The target is a polyketide cyclase from the Rhizobium/Agrobacterium group.

Target sequence: MTHAAYALQIVREFDVPAEKLYKVWTTPERFGEWFCPLPWKVTQARADLRPGGESFVLMQGPEGETVPNAGVYLEVVPNRKLVFTDAYTAGWVPSAKPFMTGIIAFEDIGGGRSRYTATAVHWAEEDMIAHRDMGFEQGWGVVADQMAEIAKKM

Starting minibinder sequence: MSEEEKEELFAELFSEVMSLLWKKFMKYKEEKGIKEFSGQEFLSLLFFAHRLIKKYGGKELSEEEKEKIVEKVFEVFKKYVER

Here is the predicted structure of the unmutated complex.
């Protein structure tokens, strides 16, 4: 499950089944509703849900700034787990400068409730520290809350 | 000020700060010959800048306050790309 070295993690419990949280994470046409802080938006998104499948988001700022966020899925367990990395792009092409591997776990805990665990693992300690100091917990927490609100309405 | 007006002011301020940051990013990349940076890293910087602006309450910031936020985020960016 969680890699011990250079990892950051949040855990949340939500009043929504795990299946719905997973659905939000695997519905690329809705990424613009939760993925970036407004007014930054998502203008393209692809989620080829299989090991080696493309994970792609094109982020765009209000002045036309564009930033691709490309990677691949490493593990896809329906309604339970997604693992993705920016170490490769589709076709197993190595990335010039990987930042993290994300591990997202969705767990039913009864009563229509779920536990959401989001972990970022990094190759270098300084990347983990920088990510933490940039407010990993706050940022990933905001994203999780936004994602869960969408899931409740699905 | 209504909640909607506060959100609009915040969005304008965030856009302005990020525009200034973008110019510094692109200039620095060119000066250092840096071709790429991680999209995941950039997303983290977006949320960092967003949080710093929210820390000031989302009101209109002075030019000095804007510059302080831009420098804070930019220093983190430099450490990242130089690694």

All structures and outcomes here are computed rather than measured, with each mutation's effect inferred from how a predictive model rates the interface.

## Round 1: S38H and L45Y

The binder variant carrying S38H and L45Y is predicted to bind about as well as the starting design. In a binder loop, S38 hydrogen bonds to the target's D86. Histidine trades this for a bond to the backbone of target K97 and rests against K97 and P98. On the binder's second helix, Y45 meets target M134 just as leucine does.

Elsewhere, binder W22 picks up target W40, while binder Q40 loses its hydrogen bond to target N69 and its contact with D86. The gains and losses may simply cancel. The starting design remains the current lead.

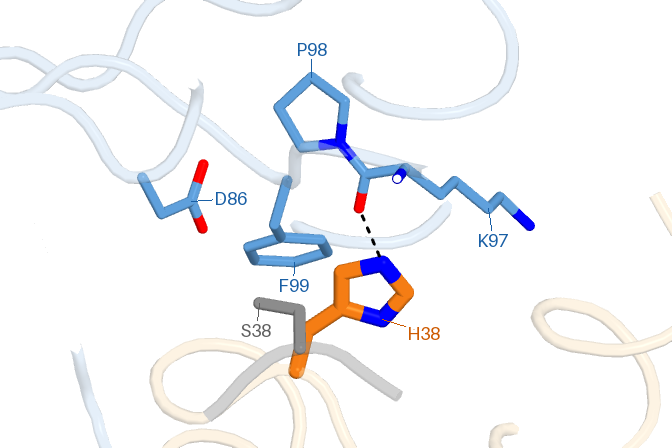
S38H beside target D86, K97, P98 and F99, with the old side chain in gray, the new one in orange and target residues in blue. Throughout, dashed lines are the polar contacts of just the one model drawn; the description keeps to bonds found in a majority of the models.

## Round 2: F48V

Following F48V, the complex shows weaker predicted binding. Both side chains at this second-helix position touch target M134, but with valine in place, V76 on the binder's third helix loses its own contact with that methionine. A new contact between binder R83 and target A130 does not make up the difference. Valine is smaller and less suited to helices, so it probably supports the packing around M134 less well.

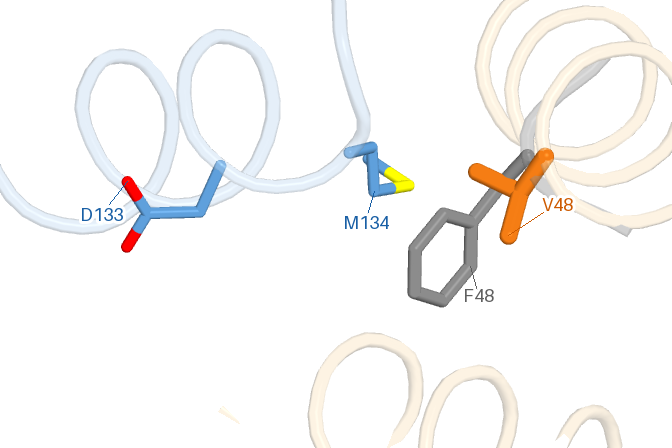
F48V with target D133 and M134.

## Round 3: M18R and R51A

Relative to the current lead, M18R with R51A is predicted to strongly disfavor complex formation. In the lead, M18 on the first helix only grazes target W40. R51, on the second, hydrogen bonds to the backbone of target D133 and M134 and lies against Q138.

The variant cannot be placed reliably on the target, so its contacts are unknown. Alanine cannot make arginine's side-chain hydrogen bonds, and a charge at position 18 may be unwelcome. Either mutation could be responsible.

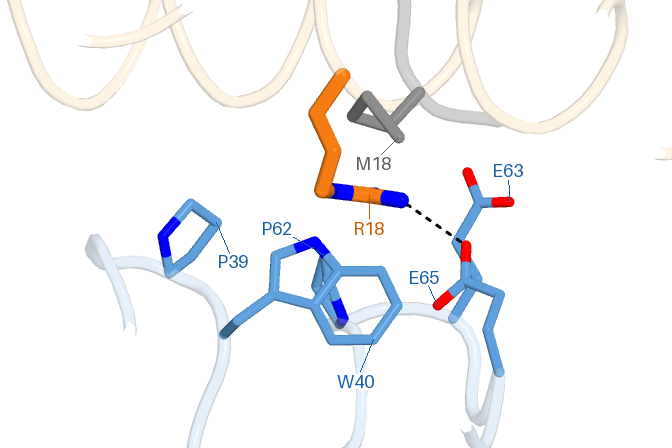
M18R near target P39, W40, P62, E63 and E65.

## Round 4: G39M and F42L

Checked in silico, G39M with F42L looks like a major downgrade. Both sit early in the binder's second helix, where G39 brushes target M59, V67, P68 and N69, and F42 rests on target W40 and V67.

No trustworthy bound arrangement emerges for the variant. A glycine so near the target may leave no room for methionine, while leucine gives up the broad face of an aromatic ring. This round cannot separate the two effects.

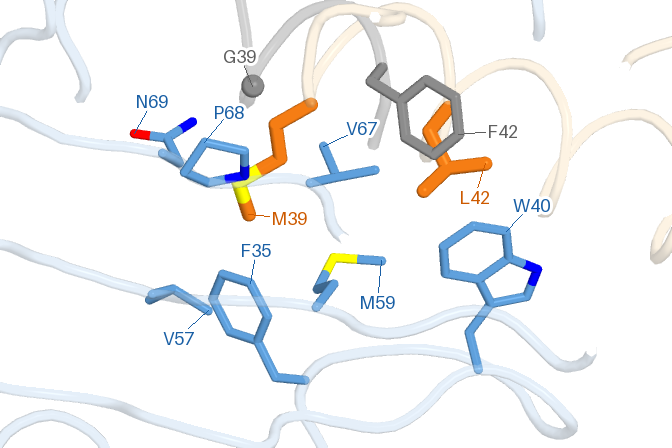
G39M and F42L among target residues including W40, M59, V67, P68 and N69.

## Round 5: F14Q and L45I

The F14Q and L45I variant behaves as a poorer binder in the prediction. From the first helix, F14 covers a nonpolar target loop made of P37, L38, P39 and W40. Polar glutamine retains only P39. Meanwhile, isoleucine at binder position 45 scarcely reaches target M134. Both mutations thin out hydrophobic contact, which plausibly explains the decline.

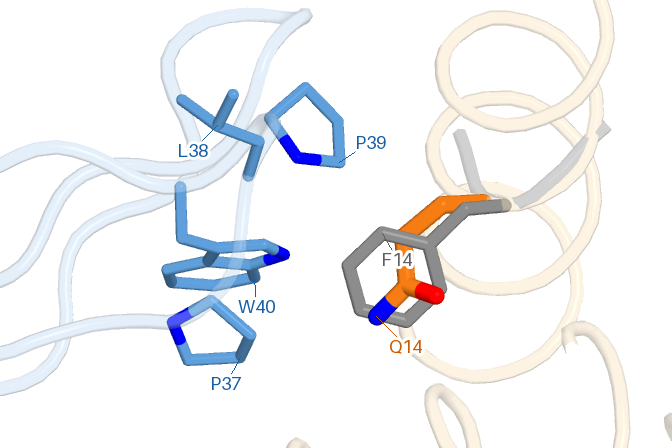
F14Q alongside target P37, L38, P39 and W40.

## Round 6: E41D

After E41D, modelled binding is impaired. This second-helix residue touches target F99 as either glutamate or aspartate, and the contact that disappears is elsewhere, between binder R83 and target E126. The contacts offer little explanation. One possibility is that the shorter aspartate has less hydrocarbon to lay against the target's ring, although its charge is the same.

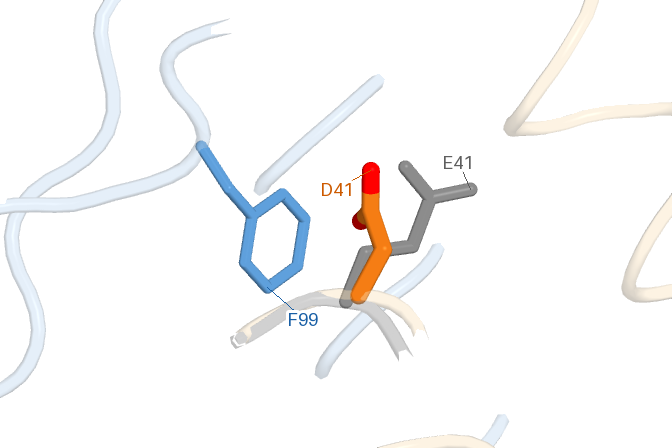
E41D next to target F99.

## Round 7: M26F

Compared with the current lead, M26F seems to disfavor the modelled complex. Position 26 lies on the binder's first helix and has no consistent contact with the target before or after, so the contacts do not explain the result. A rigid ring might disturb how the binder's own helices fit together.

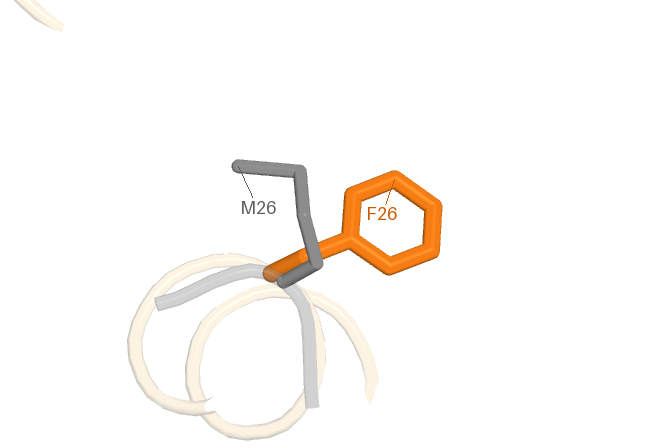
M26F, with no target residue close enough to be drawn.

## Round 8: L45G and F47L

In silico, L45G with F47L looks like a downgrade. On the second helix, F47 spans target C36 and P37 in a loop and G139 and V143 in a helix. Leucine keeps all but C36, which binder L43 also loses. Glycine at position 45 all but lets go of target M134.

Binder Y80 gains a hydrogen bond to the backbone of target H131, apparently too little to compensate. Reduced packing is a likely cause, and glycine may also loosen the helix.

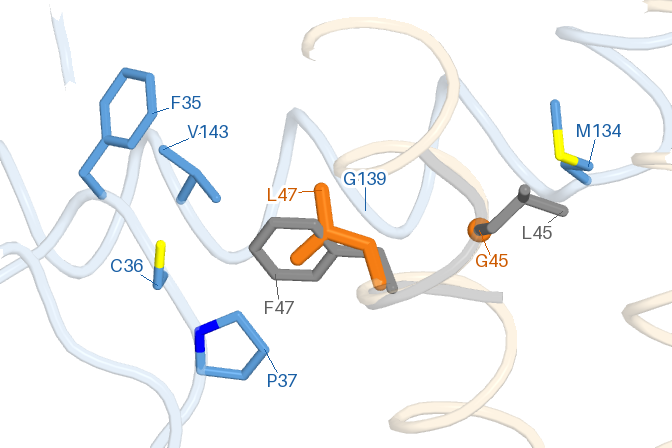
F47L and L45G with target F35, C36, P37, M134, G139 and V143.

## Round 9: L43Q and L46D

The variant with L43Q and L46D is predicted to be a severely compromised binder. In the current lead, these second-helix leucines sit on nonpolar surface: L43 against target F35, C36 and M59, and L46 against target P37 and W40.

The model finds no convincing way to dock the variant. Burying an amide and a carboxylate means stripping water from them, and this patch probably offers few polar partners in return.

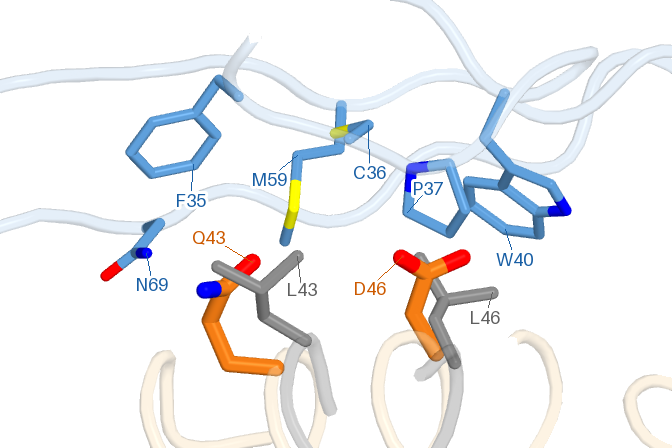
L43Q and L46D laid onto the earlier design's pose, near target F35, C36, P37, W40 and M59.

## Round 10: W22T

With W22T, the complex shows sharply impaired predicted binding. W22 extends from the first helix to target E65 and V67. Threonine keeps E65 and touches target W40, but no longer reaches V67.

The losses spread: binder F14 parts from target W40, binder Q40 from target F99, and binder F47 from target C36. This suggests that a large ring at position 22 helps seat the whole binder.

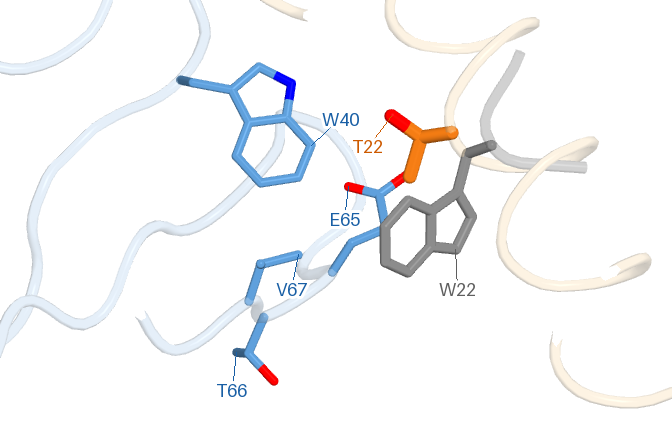
W22T with target W40, E65, T66 and V67.

## Round 11: F48P

Against the current lead, F48P is computed to heavily disfavor complex formation. Proline still touches target M134, but nearby contacts fall away: binder S44 with target M134, binder F47 with target C36, and binder Q40 with target D86.

Binder M18 and S19 now meet target W40 and E63, respectively, and binder E41 forms a salt bridge with target K97, without rescuing the design. Proline lacks the backbone NH that a helix relies on, so it likely distorts the second helix.

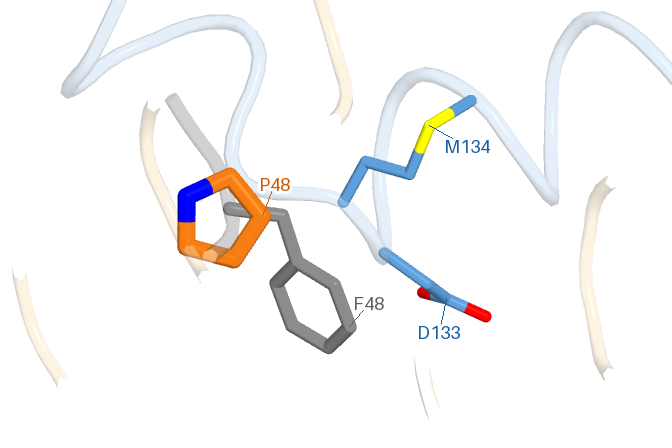
F48P beside target D133 and M134.

## Round 12: F42G

Tested computationally, F42G looks like a large downgrade. The ring that lies against target W40 and V67 is gone, leaving only a faint touch on V67, and binder Q40 loses target D86. Unlike round 4, this round isolates position 42. Its side chain appears to matter in its own right, probably both for covering nonpolar surface and for keeping the helix firmer than glycine can.

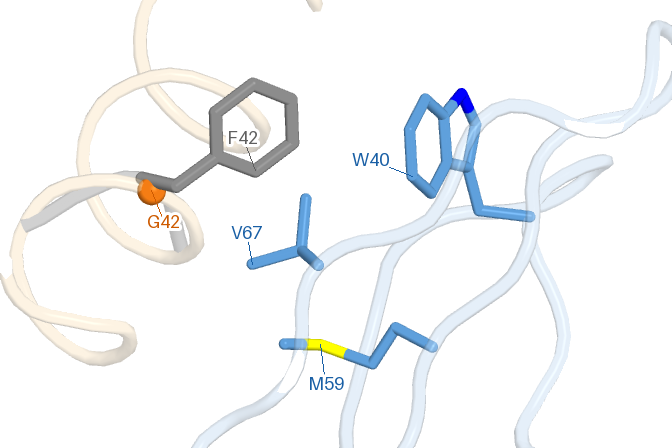
F42G with target W40, M59 and V67.

## Round 13: E36H and S44E

The E36H and S44E variant behaves in the model as the equal of the current lead. Binder loop position 36 touches target A96 either way. On the second helix, S44 hydrogen bonds to target H131 and contacts M134. The longer glutamate keeps both, reaches target F99 and W140, and hydrogen bonds to W140 as well.

However, binder Q40 stops packing against target N69 and D86. That loss, or the cost of partly burying a charge, may offset the gains. Neither mutation is kept.

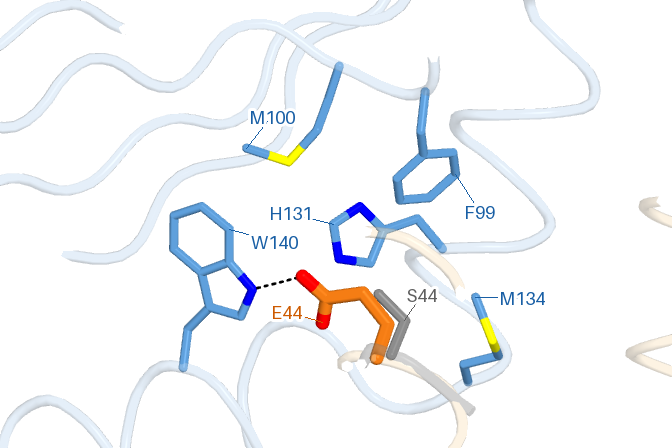
S44E among target F99, M100, H131, M134 and W140.

## Round 14: Y80Q

Following Y80Q, predicted binding is essentially unchanged. This third-helix residue loses its contact with target F99 but keeps its backbone hydrogen bond to target K97, which needs no particular side chain. The ring therefore seems dispensable. With nothing gained, the current lead retains tyrosine.

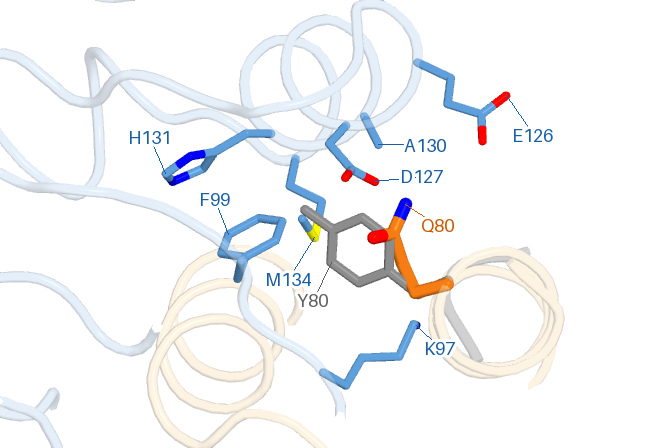
Y80Q near target residues including K97, F99, D127 and H131.

## Round 15: G39A and L46F

Relative to the current lead, G39A with L46F is expected to make complex formation far less favorable. Both enlarge second-helix residues that face the target, G39 near target M59 and V67 through N69, and L46 against target P37 and W40.

The variant has no dependable placement to inspect. Since both new side chains are nonpolar, crowding is a reasonable guess. G39 is also replaced in round 4, but again with a partner, so its role stays uncertain.

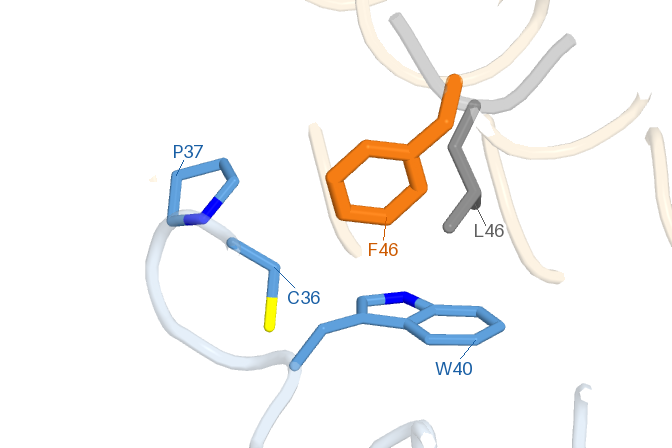
L46F beside target C36, P37 and W40.

## Round 16: F47R

Run through the model, F47R looks like a steep downgrade. Phenylalanine occupies the nonpolar patch formed by target C36, P37, G139 and V143, and with arginine no credible complex is found. None of those side chains can balance a positive charge. The variant containing leucine here in round 8 suffers less, consistent with a site that prefers hydrophobic residues.

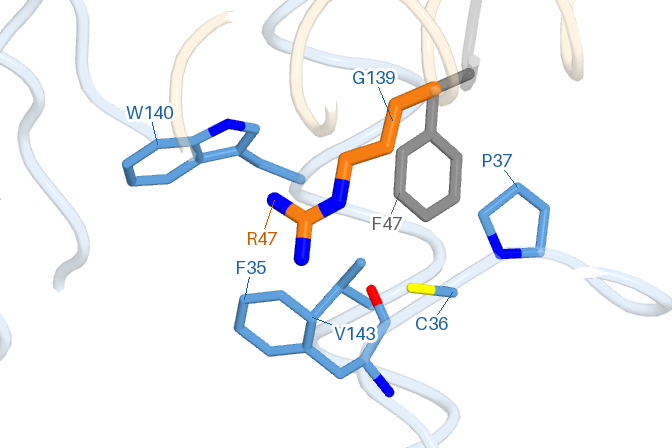
F47R laid onto the earlier design's pose, with target F35, C36, P37, G139, W140 and V143.

## Round 17: S19T and F48I

The variant bearing S19T and F48I is modelled as a much weaker binder. On the first helix, S19 skims target E63 and E65, and threonine settles against E63. I48 still meets target M134, but binder V76 loses that contact, as it does with F48V.

Binder W22 gains target W40 and binder E41 forms a salt bridge with target K97, to no avail. Threonine and isoleucine both branch close to the backbone, which helices tend to dislike, so either could contribute.

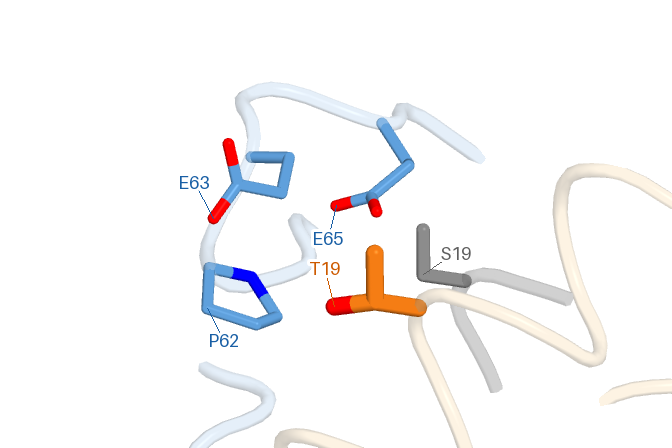
S19T near target P62, E63 and E65.

## Round 18: W22Y

After W22Y, the complex shows improved predicted binding. Tyrosine preserves tryptophan's contacts with target E65 and V67 and adds a hydrogen bond to the backbone of T66 between them. Binder M18 now rests on target W40, and binder E36 bonds to the backbone of target A96, though binder Q40 loses its hydrogen bond to target N69.

Threonine also has a hydroxyl, yet fares badly in round 10. The likely advantage is a ring that covers the target strand while holding its hydroxyl within reach of the backbone. The W22Y variant becomes the current lead.

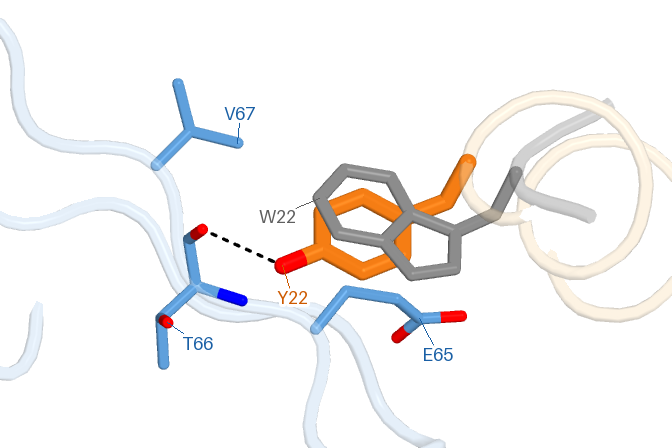
W22Y alongside target E65, T66 and V67.

## Round 19: S19A and E41M

Relative to the current lead, which now carries Y22, S19A with E41M is predicted to favor complex formation. A19 stays at the fringe of target E63 and E65, while M41 keeps target F99 and extends to M134. Binder Q40 gives up contact with target D86 and F99, and binder R83 loses a backbone hydrogen bond to target K97.

A long, uncharged side chain plausibly suits F99 and M134 better than glutamate or the shorter aspartate of round 6. Alanine may also steady the first helix, so the credit cannot be assigned to either alone. Both mutations are kept.

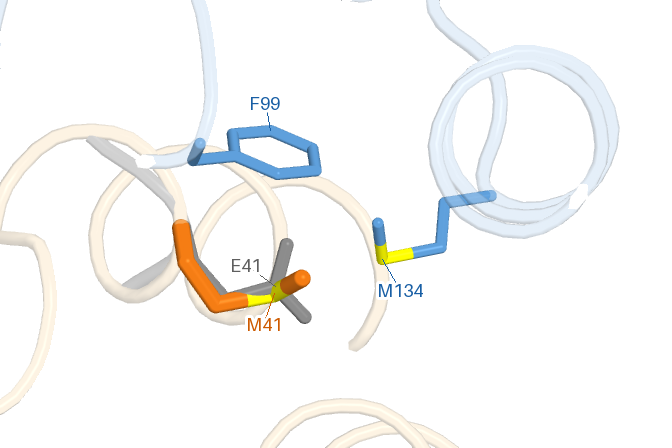
E41M with target F99 and M134.

## What this target wants

The best design combines S19A, W22Y and E41M. It is predicted to bind far better than the start, and its interface is modelled with confidence.

Final sequence: MSEEEKEELFAELFSEVMALLYKKFMKYKEEKGIKEFSGQMFLSLLFFAHRLIKKYGGKELSEEEKEKIVEKVFEVFKKYVER

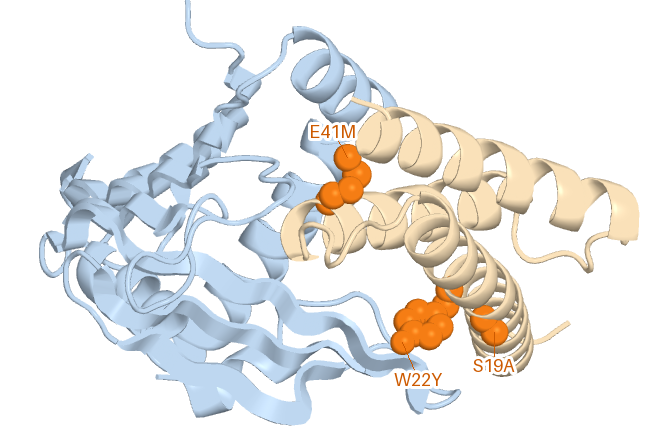
The final complex, with the target in pale blue, the binder in pale orange and the side chains that differ from the start as orange spheres.

The predictions favor a binder built around a hydrophobic second helix. F42, L43, L46 and F47 cover the target's nonpolar surface around P37, W40, M59, V67 and V143, while M41, L45 and F48 gather around target M134, supported by binder V76. Phenylalanine fares best among the residues tried at 42, 47 and 48. Binder S44 and R51 add hydrogen bonds, although neither is tested alone.

On the first helix, the predictions favor tyrosine at 22, pairing a ring with a bond to the target's backbone, and probably a large hydrophobic residue at 14. Binder positions 36, 38, 44 and 80 tolerate the replacements tried, as does 45 with tyrosine.

They argue against polar or charged residues on the hydrophobic face, smaller replacements for its rings, and glycine or proline substitutions in the second helix. Extra bulk at 39 or 46 looks risky, and even position 26, away from the target, does better with methionine than with phenylalanine.